# A nanobody against an mRNA interferase

The target is an mRNA interferase from Pseudomonadota.

Target sequence: MLRGEVWWVEFEPAVGSEIRKTRPAVIVSNDAANRNLSRVVVVPVTSSAGRQYPGEAVVTVGGQSSKAMADQIMAADKSRLKTRMGALSKAQMLAVEDAIRVHLALAR

Starting nanobody, numbered sequentially along its chain: QVQLVESGGGLVQAGDSLRLSCAASGRTSSTTIMGWFRQALGKEREFVAVIIVSAGITYYTDSVKGRFTISRDNAKNTVYLQMNSLKPEDTAVYYCARIDRWRDNYGAPASEYEYWGQGTQVTVSS

The predicted pose of the binder on its target:
Amino acid sequence: MLRGEVWWVEFEPAVGSEIRKTRPAVIVSNDAANRNLSRVVVVPVTSSAGRQYPGEAVVTVGGQSSKAMADQIMAADKSRLKTRMGALSKAQMLAVEDAIRVHLALAR
Amino acid sequence: QVQLVESGGGLVQAGDSLRLSCAASGRTSSTTIMGWFRQALGKEREFVAVIIVSAGITYYTDSVKGRFTISRDNAKNTVYLQMNSLKPEDTAVYYCARIDRWRDNYGAPASEYEYWGQGTQVTVSS
Repeated sequence: MLRGEVWWVEFEPAVGSEIRKTRPAVIVSNDAANRNLSRVVVVPVTSSAGRQYPGEAVVTVGGQSSKAMADQIMAADKSRLKTRMGALSKAQMLAVEDAIRVHLALAR
Repeated sequence: QVQLVESGGGLVQAGDSLRLSCAASGRTSSTTIMGWFRQALGKEREFVAVIIVSAGITYYTDSVKGRFTISRDNAKNTVYLQMNSLKPEDTAVYYCARIDRWRDNYGAPASEYEYWGQGTQVTVSS
């Protein structure tokens, strides 16, 4: 499990407006943490073609255009990561990083 | 080209079990989702069960939960529907369906699925 990889991730159980069901998510935690901890940090991906918010990044997953939703960033136990789908390009990871910075109000 | 072939339908009595098979041609990928729909006479096709083929993750409509089990055999490119405790209201043509593009609502309407089998009849008598 490496930074930039996209996996099928199980998000149940969830509460309120939290992301639900199983969907793709990109690993955004650093690889030292990914190697040494029982959990990773992920940004879920949606296939929705709807409005793109500033805290979202366009990515390609399974050959299709998708949106990474930084507002749904969360820690996930590794047992929630079911199967690897691929990895984002460097350019797509930069876009995901920018979306995280916007959503979390982080300095550039 | 993807082709789906269902088998295992038939006439059974209430309380019986049946196992449907869906043999798929072509390669699967990490985005492949396969499922079962059913259509009773005079009704719209409805979702029954779905599996994310690569991950083995399943989802069911409420009316079959606990009675039906979807499973896969990746070596044979085959998906199964084990139907237990069958009821007359389960009588329908059962269709295997596949989509090679992942979706947020993989238990959603039939219109989102790209590939369909010809269907297999299941009739449950009282």

Every structure and binding outcome described here is a computational prediction, not a measurement.

## G107E and P109G

With G107E and P109G in CDR3, the candidate outperforms the starting nanobody in silico. Neither original residue keeps a steady contact with the target. Glu107 now rests against target Lys21, where a negative charge is a plausible match, while Gly109 stays off the interface. Their separate effects are unknown, and both are carried forward.

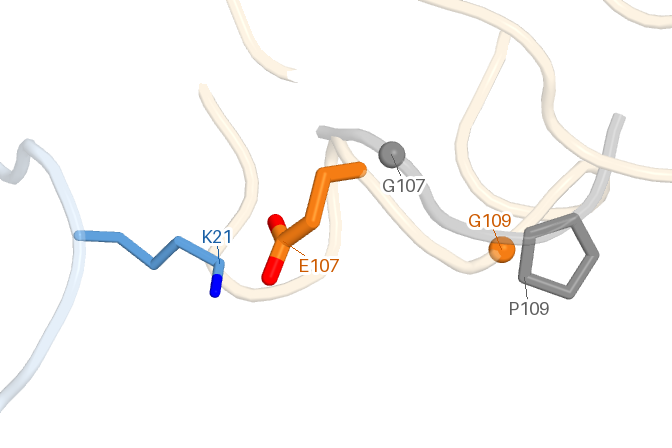
G107E and P109G with target Lys21, showing old side chains in gray, new ones in orange and the target in blue. Only one of the repeated predictions is pictured each time, with dashes for its possible hydrogen bonds; the text follows the consensus of the predictions, so the two can differ.

## W102S and R103D

Predicted binding is far weaker with W102S and R103D. In the best design so far, binder Trp102 lies against target Trp8, Pro24, Val45, Thr46 and Ser47, and binder Arg103 hydrogen-bonds to target Gln64. The candidate cannot be placed reliably, so its contacts are unknown. Serine is probably too small to replace the ring, though the charge reversal at 103 may also matter. Neither substitution is kept.

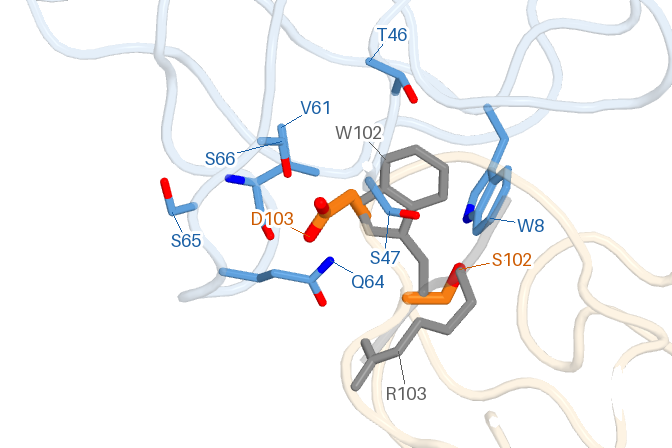
W102S and R103D overlaid on the earlier design's pose, with target Trp8, Ser47 and Gln64.

## T31S, I57T and R103M

Combining T31S, I57T and R103M gives a candidate expected to be a stronger binder. In CDR2, Thr57 meets target Thr22, whereas isoleucine lay against target Lys82. Position 31 remains peripheral, and Met103 only grazes target Ser47, giving up the bond to Gln64. Binder Trp102 also regains contacts with target Val61 and Ser66 that the starting design had. No single change can be credited, and all three are adopted.

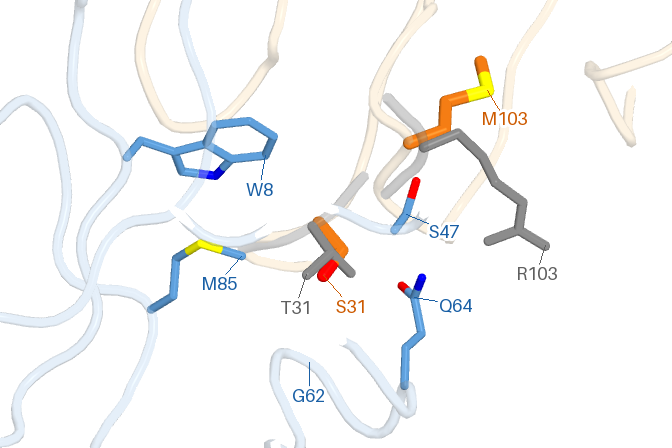
T31S and R103M with target Trp8, Ser47, Gly62, Gln64 and Met85.

## Y59Q and D104Q

The pair Y59Q and D104Q is predicted to be deleterious and is dropped. Binder Asp104 forms a salt bridge with target Arg23 and hydrogen-bonds to Thr46 and Ser47. Neutral glutamine still hydrogen-bonds there, but loses the salt bridge and some bonds to Ser47. Gln59 also lacks tyrosine's contacts with target Lys21 and Thr22. Either loss could contribute.

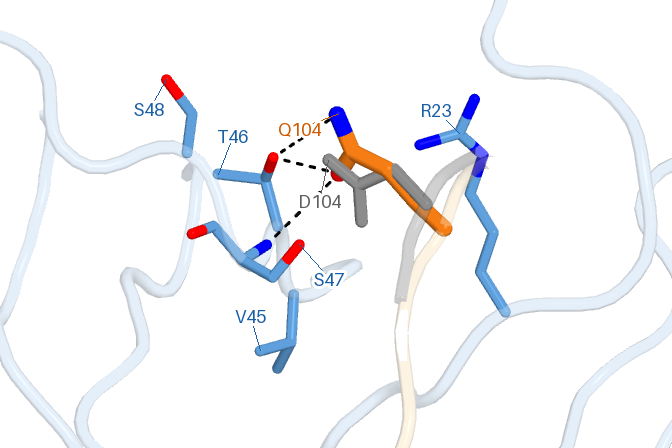
D104Q with target Arg23, Thr46 and Ser47.

## S54A and Y59P

S54A with Y59P leaves predicted binding about the same. Ala54 gives up serine's hydrogen bond to target Trp8, but stays against target Thr83 and bonds to it through the backbone. Pro59 loses the tyrosine's contacts at no evident net cost, which suggests that D104Q was the more damaging part of the previous candidate. The best design so far is retained.

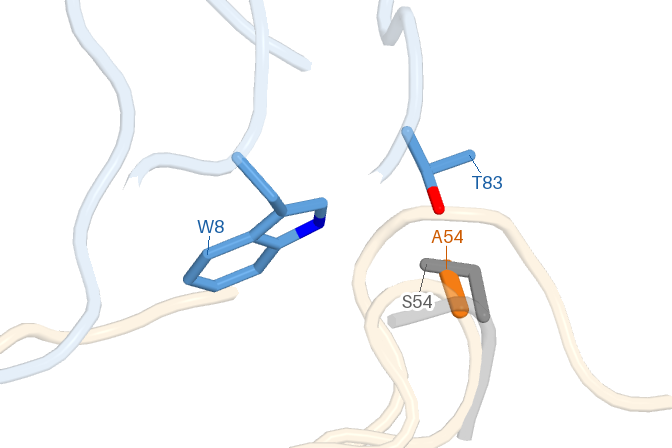
S54A with target Trp8 and Thr83.

## S54A and N105D

Pairing S54A with N105D is predicted to be neutral. Ala54 makes the same exchange of hydrogen bonds, and Asp105 forms a salt bridge with target Lys21, which asparagine only brushed. The charge pair may gain little over what both groups already get from water. Neither substitution is carried forward.

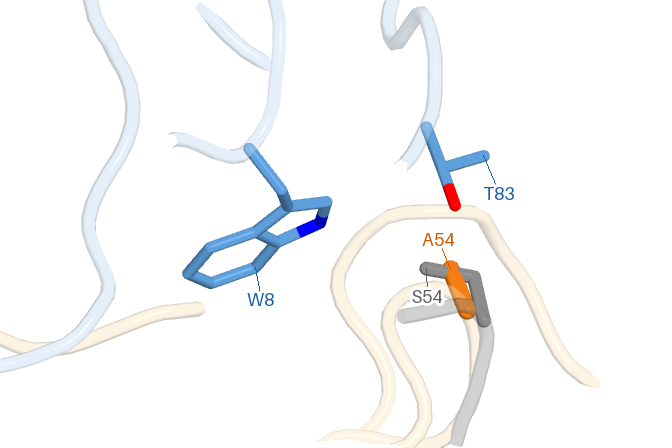
Target Trp8 and Thr83 beside the S54A substitution.

## S30P and W102F

The candidate bearing S30P and W102F is superior by the score and becomes the best design so far. Pro30 preserves serine's backbone hydrogen bond to target Trp8 and its contact with Met85, and may stiffen CDR1.

Phe102 loses tryptophan's hydrogen bond to the target Val61 backbone and its reach to Met85, but still sits among Trp8, Pro24, Val45, Thr46, Ser47, Val61, Gln64 and Ser66. Elsewhere, binder Thr57 gains a hydrogen bond to target Thr22, and binder Asp104 adds bonds to target Arg23 and Ser48. The smaller ring may let the loops settle better, though proline could equally be responsible.

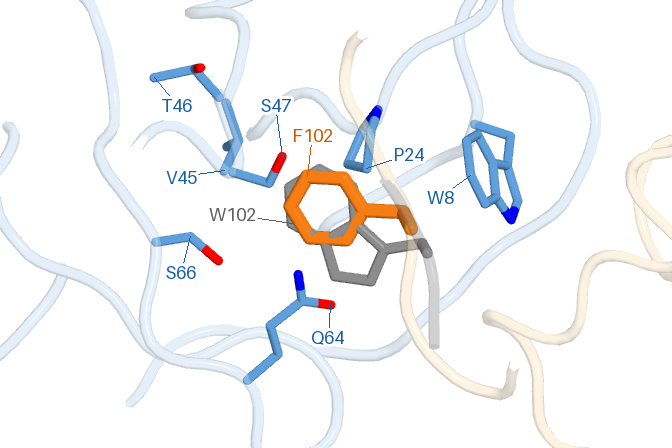
W102F among target Trp8, Pro24, Val45, Gln64 and Ser66.

## F102W and M103L

F102W together with M103L underperforms in silico and is discarded. Tryptophan restores the hydrogen bond to target Val61, while Leu103, like methionine, hardly reaches the target. Binder Thr57 loses its bond to target Thr22, and binder Arg101 leaves target Gln64. This fits a preference for phenylalanine at 102, although the leucine prevents a clean comparison.

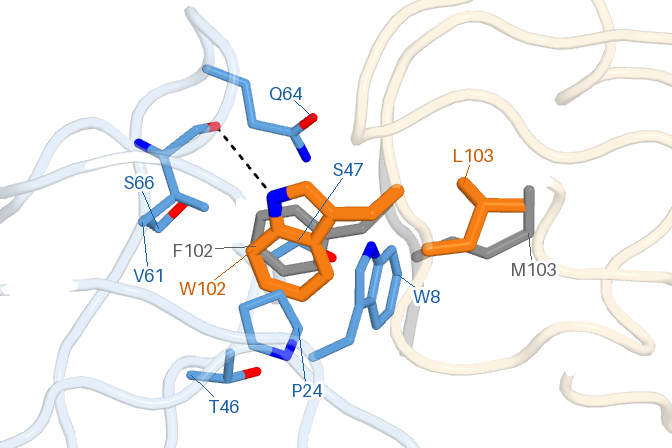
F102W and M103L with target Trp8, Ser47, Val61 and Gln64.

## N105D and S111E

With N105D and S111E, predicted binding is essentially unchanged. Asp105 again turns a glancing contact with target Lys21 into a salt bridge, while position 111 has no stable partner before or after. Neither is adopted.

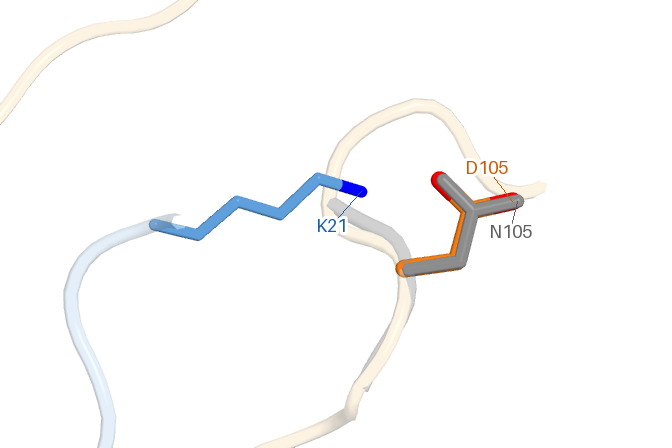
N105D with target Lys21.

## T28P, N105D and A108S

A candidate with T28P, N105D and A108S is comparable by the score to the best design so far, which stays in place. Positions 28 and 108 remain off the interface, and this time Asp105 makes no lasting contact either. Its pairing with target Lys21 appears to be easily lost.

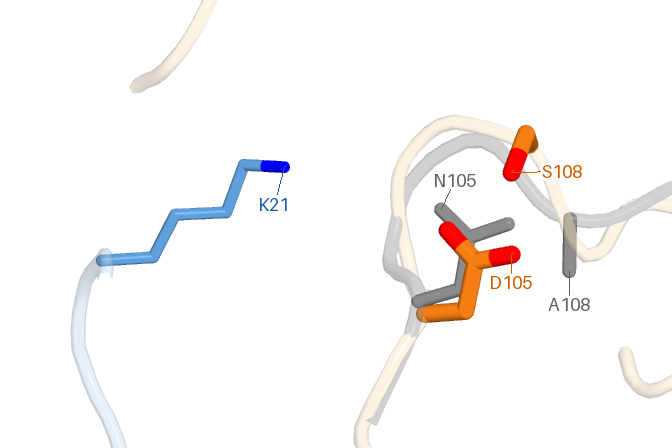
N105D and A108S with target Lys21.

## S29N and N105D

S29N plus N105D is expected to bind about as well as the best design so far. Neither serine nor asparagine at 29 engages the target. Asp105 pairs with target Lys21, but binder Thr57 and Asp104 lose hydrogen bonds to target Thr22 and Ser48, respectively, possibly offsetting any gain. The pair is set aside.

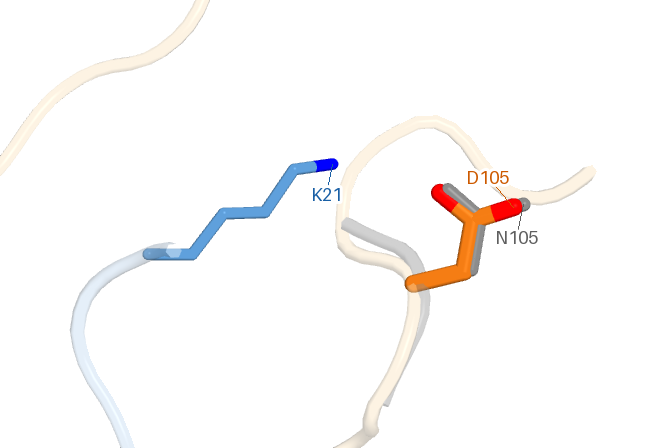
Target Lys21 beside the N105D substitution.

## S29N, N105D and E114Q

Together, S29N, N105D and E114Q make no appreciable difference in silico and are not kept. Positions 29 and 114 lack steady contacts before and after, and Asp105, like asparagine, only skims target Lys21. Comparison with the previous candidate suggests that the charge on binder Glu114 matters little.

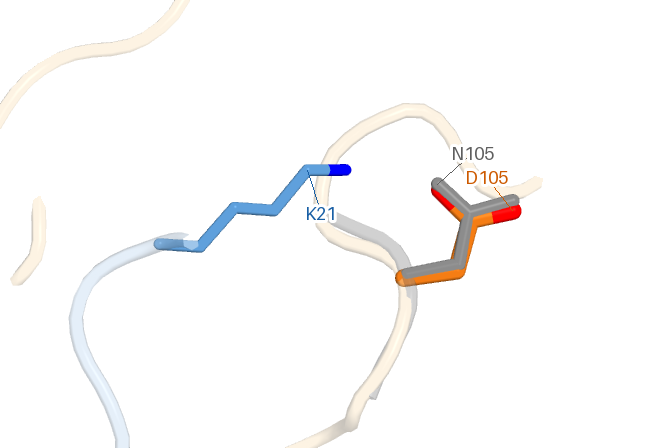
The N105D substitution and target Lys21.

## A55L and F102N

A55L with F102N is expected to be a far weaker binder and is rejected. No trustworthy pose emerges, so only the old contacts offer clues. Small, polar asparagine probably cannot cover the partly hydrophobic surface beneath binder Phe102, echoing the serine result. Leucine may also crowd the spot where binder Ala55 touches target Trp8 and Lys82.

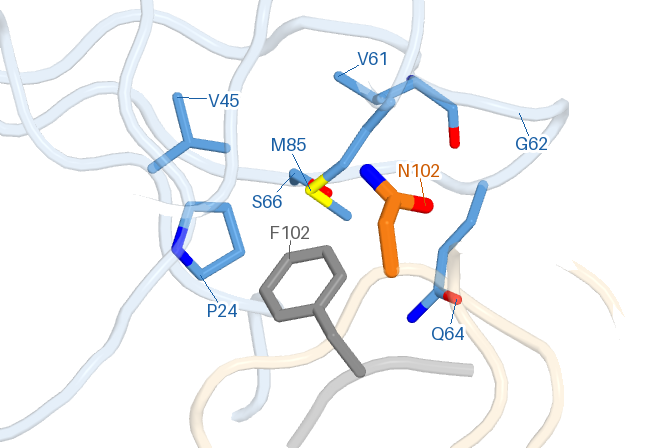
F102N with target Pro24, Val45, Val61 and Gln64.

## S54T and Y59G

Predicted binding is weaker with S54T and Y59G, so both are dropped. Thr54 keeps a hydrogen bond to target Thr83 but loses the one to Trp8, and Gly59 abandons target Lys21 and Thr22. Similar losses were tolerated with S54A and Y59P in an earlier background, so they do not explain the result alone. Glycine's flexibility or threonine's branching may contribute.

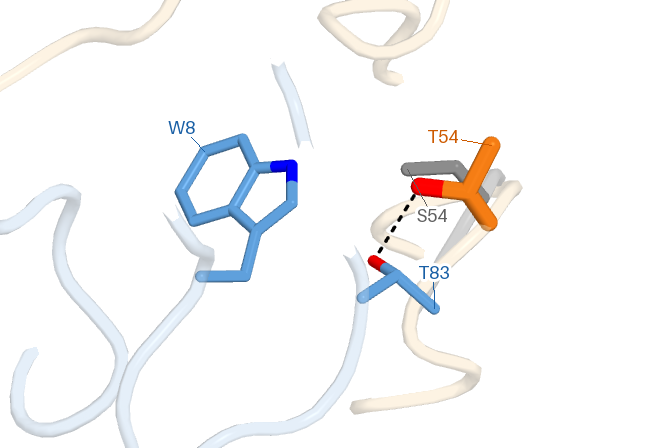
S54T with target Trp8 and Thr83.

## P30A and Y106F

The candidate with P30A and Y106F is inferior by the score and goes no further. Ala30 keeps proline's contacts with target Trp8 and Met85, but restrains the backbone less. Binder Tyr106 leans on target Lys21 and hydrogen-bonds to the Thr22 backbone. Phenylalanine lacks the hydroxyl and lies against Trp8 and Thr22 instead. A looser CDR1 or the missing bond could account for the decline.

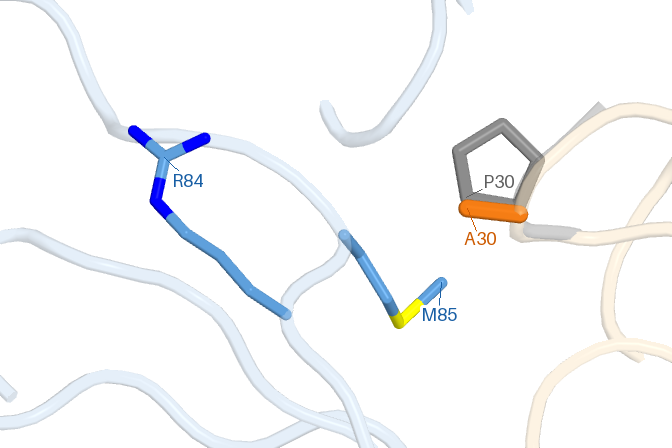
P30A with target Arg84 and Met85.

## F102Y and Y106R

F102Y and Y106R together are predicted to be strongly deleterious, and neither is kept. Tyr102 retains most of the ring's contacts and adds hydrogen bonds to the target backbone at Val45 and Gly62. Arg106 loses tyrosine's contacts and brings a positive charge close to target Arg23. Repulsion is a plausible cause, though accommodating a hydroxyl at 102 may carry its own cost.

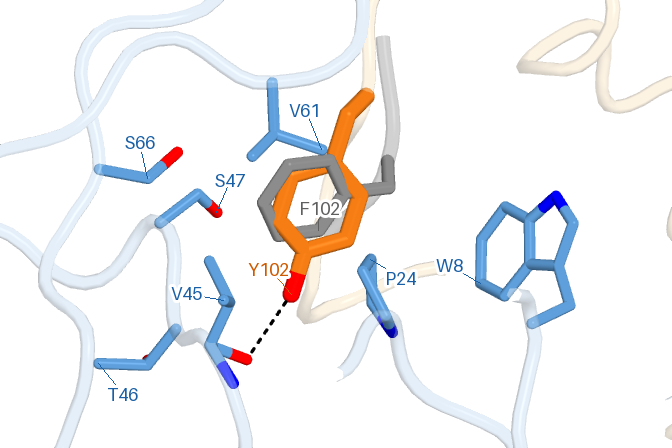
F102Y among target Trp8, Pro24, Val45 and Val61.

## The resulting design

The best design overall carries S30P, T31S, I57T, W102F, R103M, G107E and P109G. It is expected to be a far stronger binder than the starting nanobody, and its interface is predicted with confidence.

Its sequence: QVQLVESGGGLVQAGDSLRLSCAASGRTSPSTIMGWFRQALGKEREFVAVIIVSAGTTYYTDSVKGRFTISRDNAKNTVYLQMNSLKPEDTAVYYCARIDRFMDNYEAGASEYEYWGQGTQVTVSS

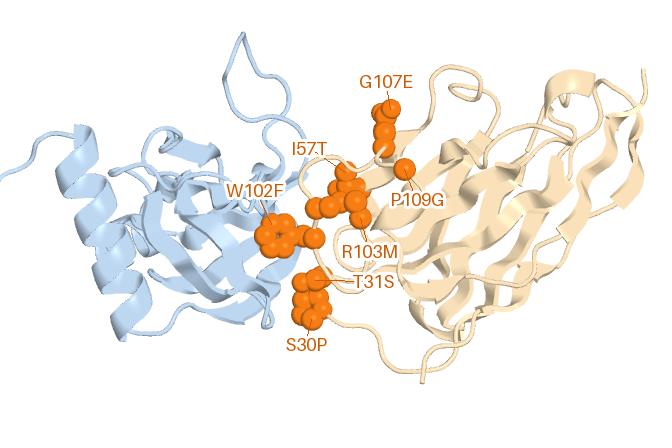
The whole complex, with the target in pale blue, the binder in pale orange and side chains that differ from the start as orange spheres.

## What the predictions favor

In CDR3, the predictions favor an aromatic ring at 102, probably phenylalanine, against the target surface around Trp8, Pro24, Val45 and Val61. Beside it, they favor aspartate at 104 to pair with target Arg23 and hydrogen-bond along Thr46 to Ser48, and tyrosine at 106 to reach the target Thr22 backbone.

In CDR1, proline at 30 suits the contact with target Trp8 and Met85. In CDR2, hydrophobic Ile52, never varied, covers target Trp8 and Thr22, supported by small residues at 54 and 55 and threonine at 57. Binder Tyr59 adds contacts but appears replaceable in at least one setting.

The predictions argue against small polar residues at 102, removing the charge at 104 and placing a positive charge at 106, although each warning comes from combined substitutions. An extra salt bridge from binder position 105 to target Lys21 brings no evident predicted benefit.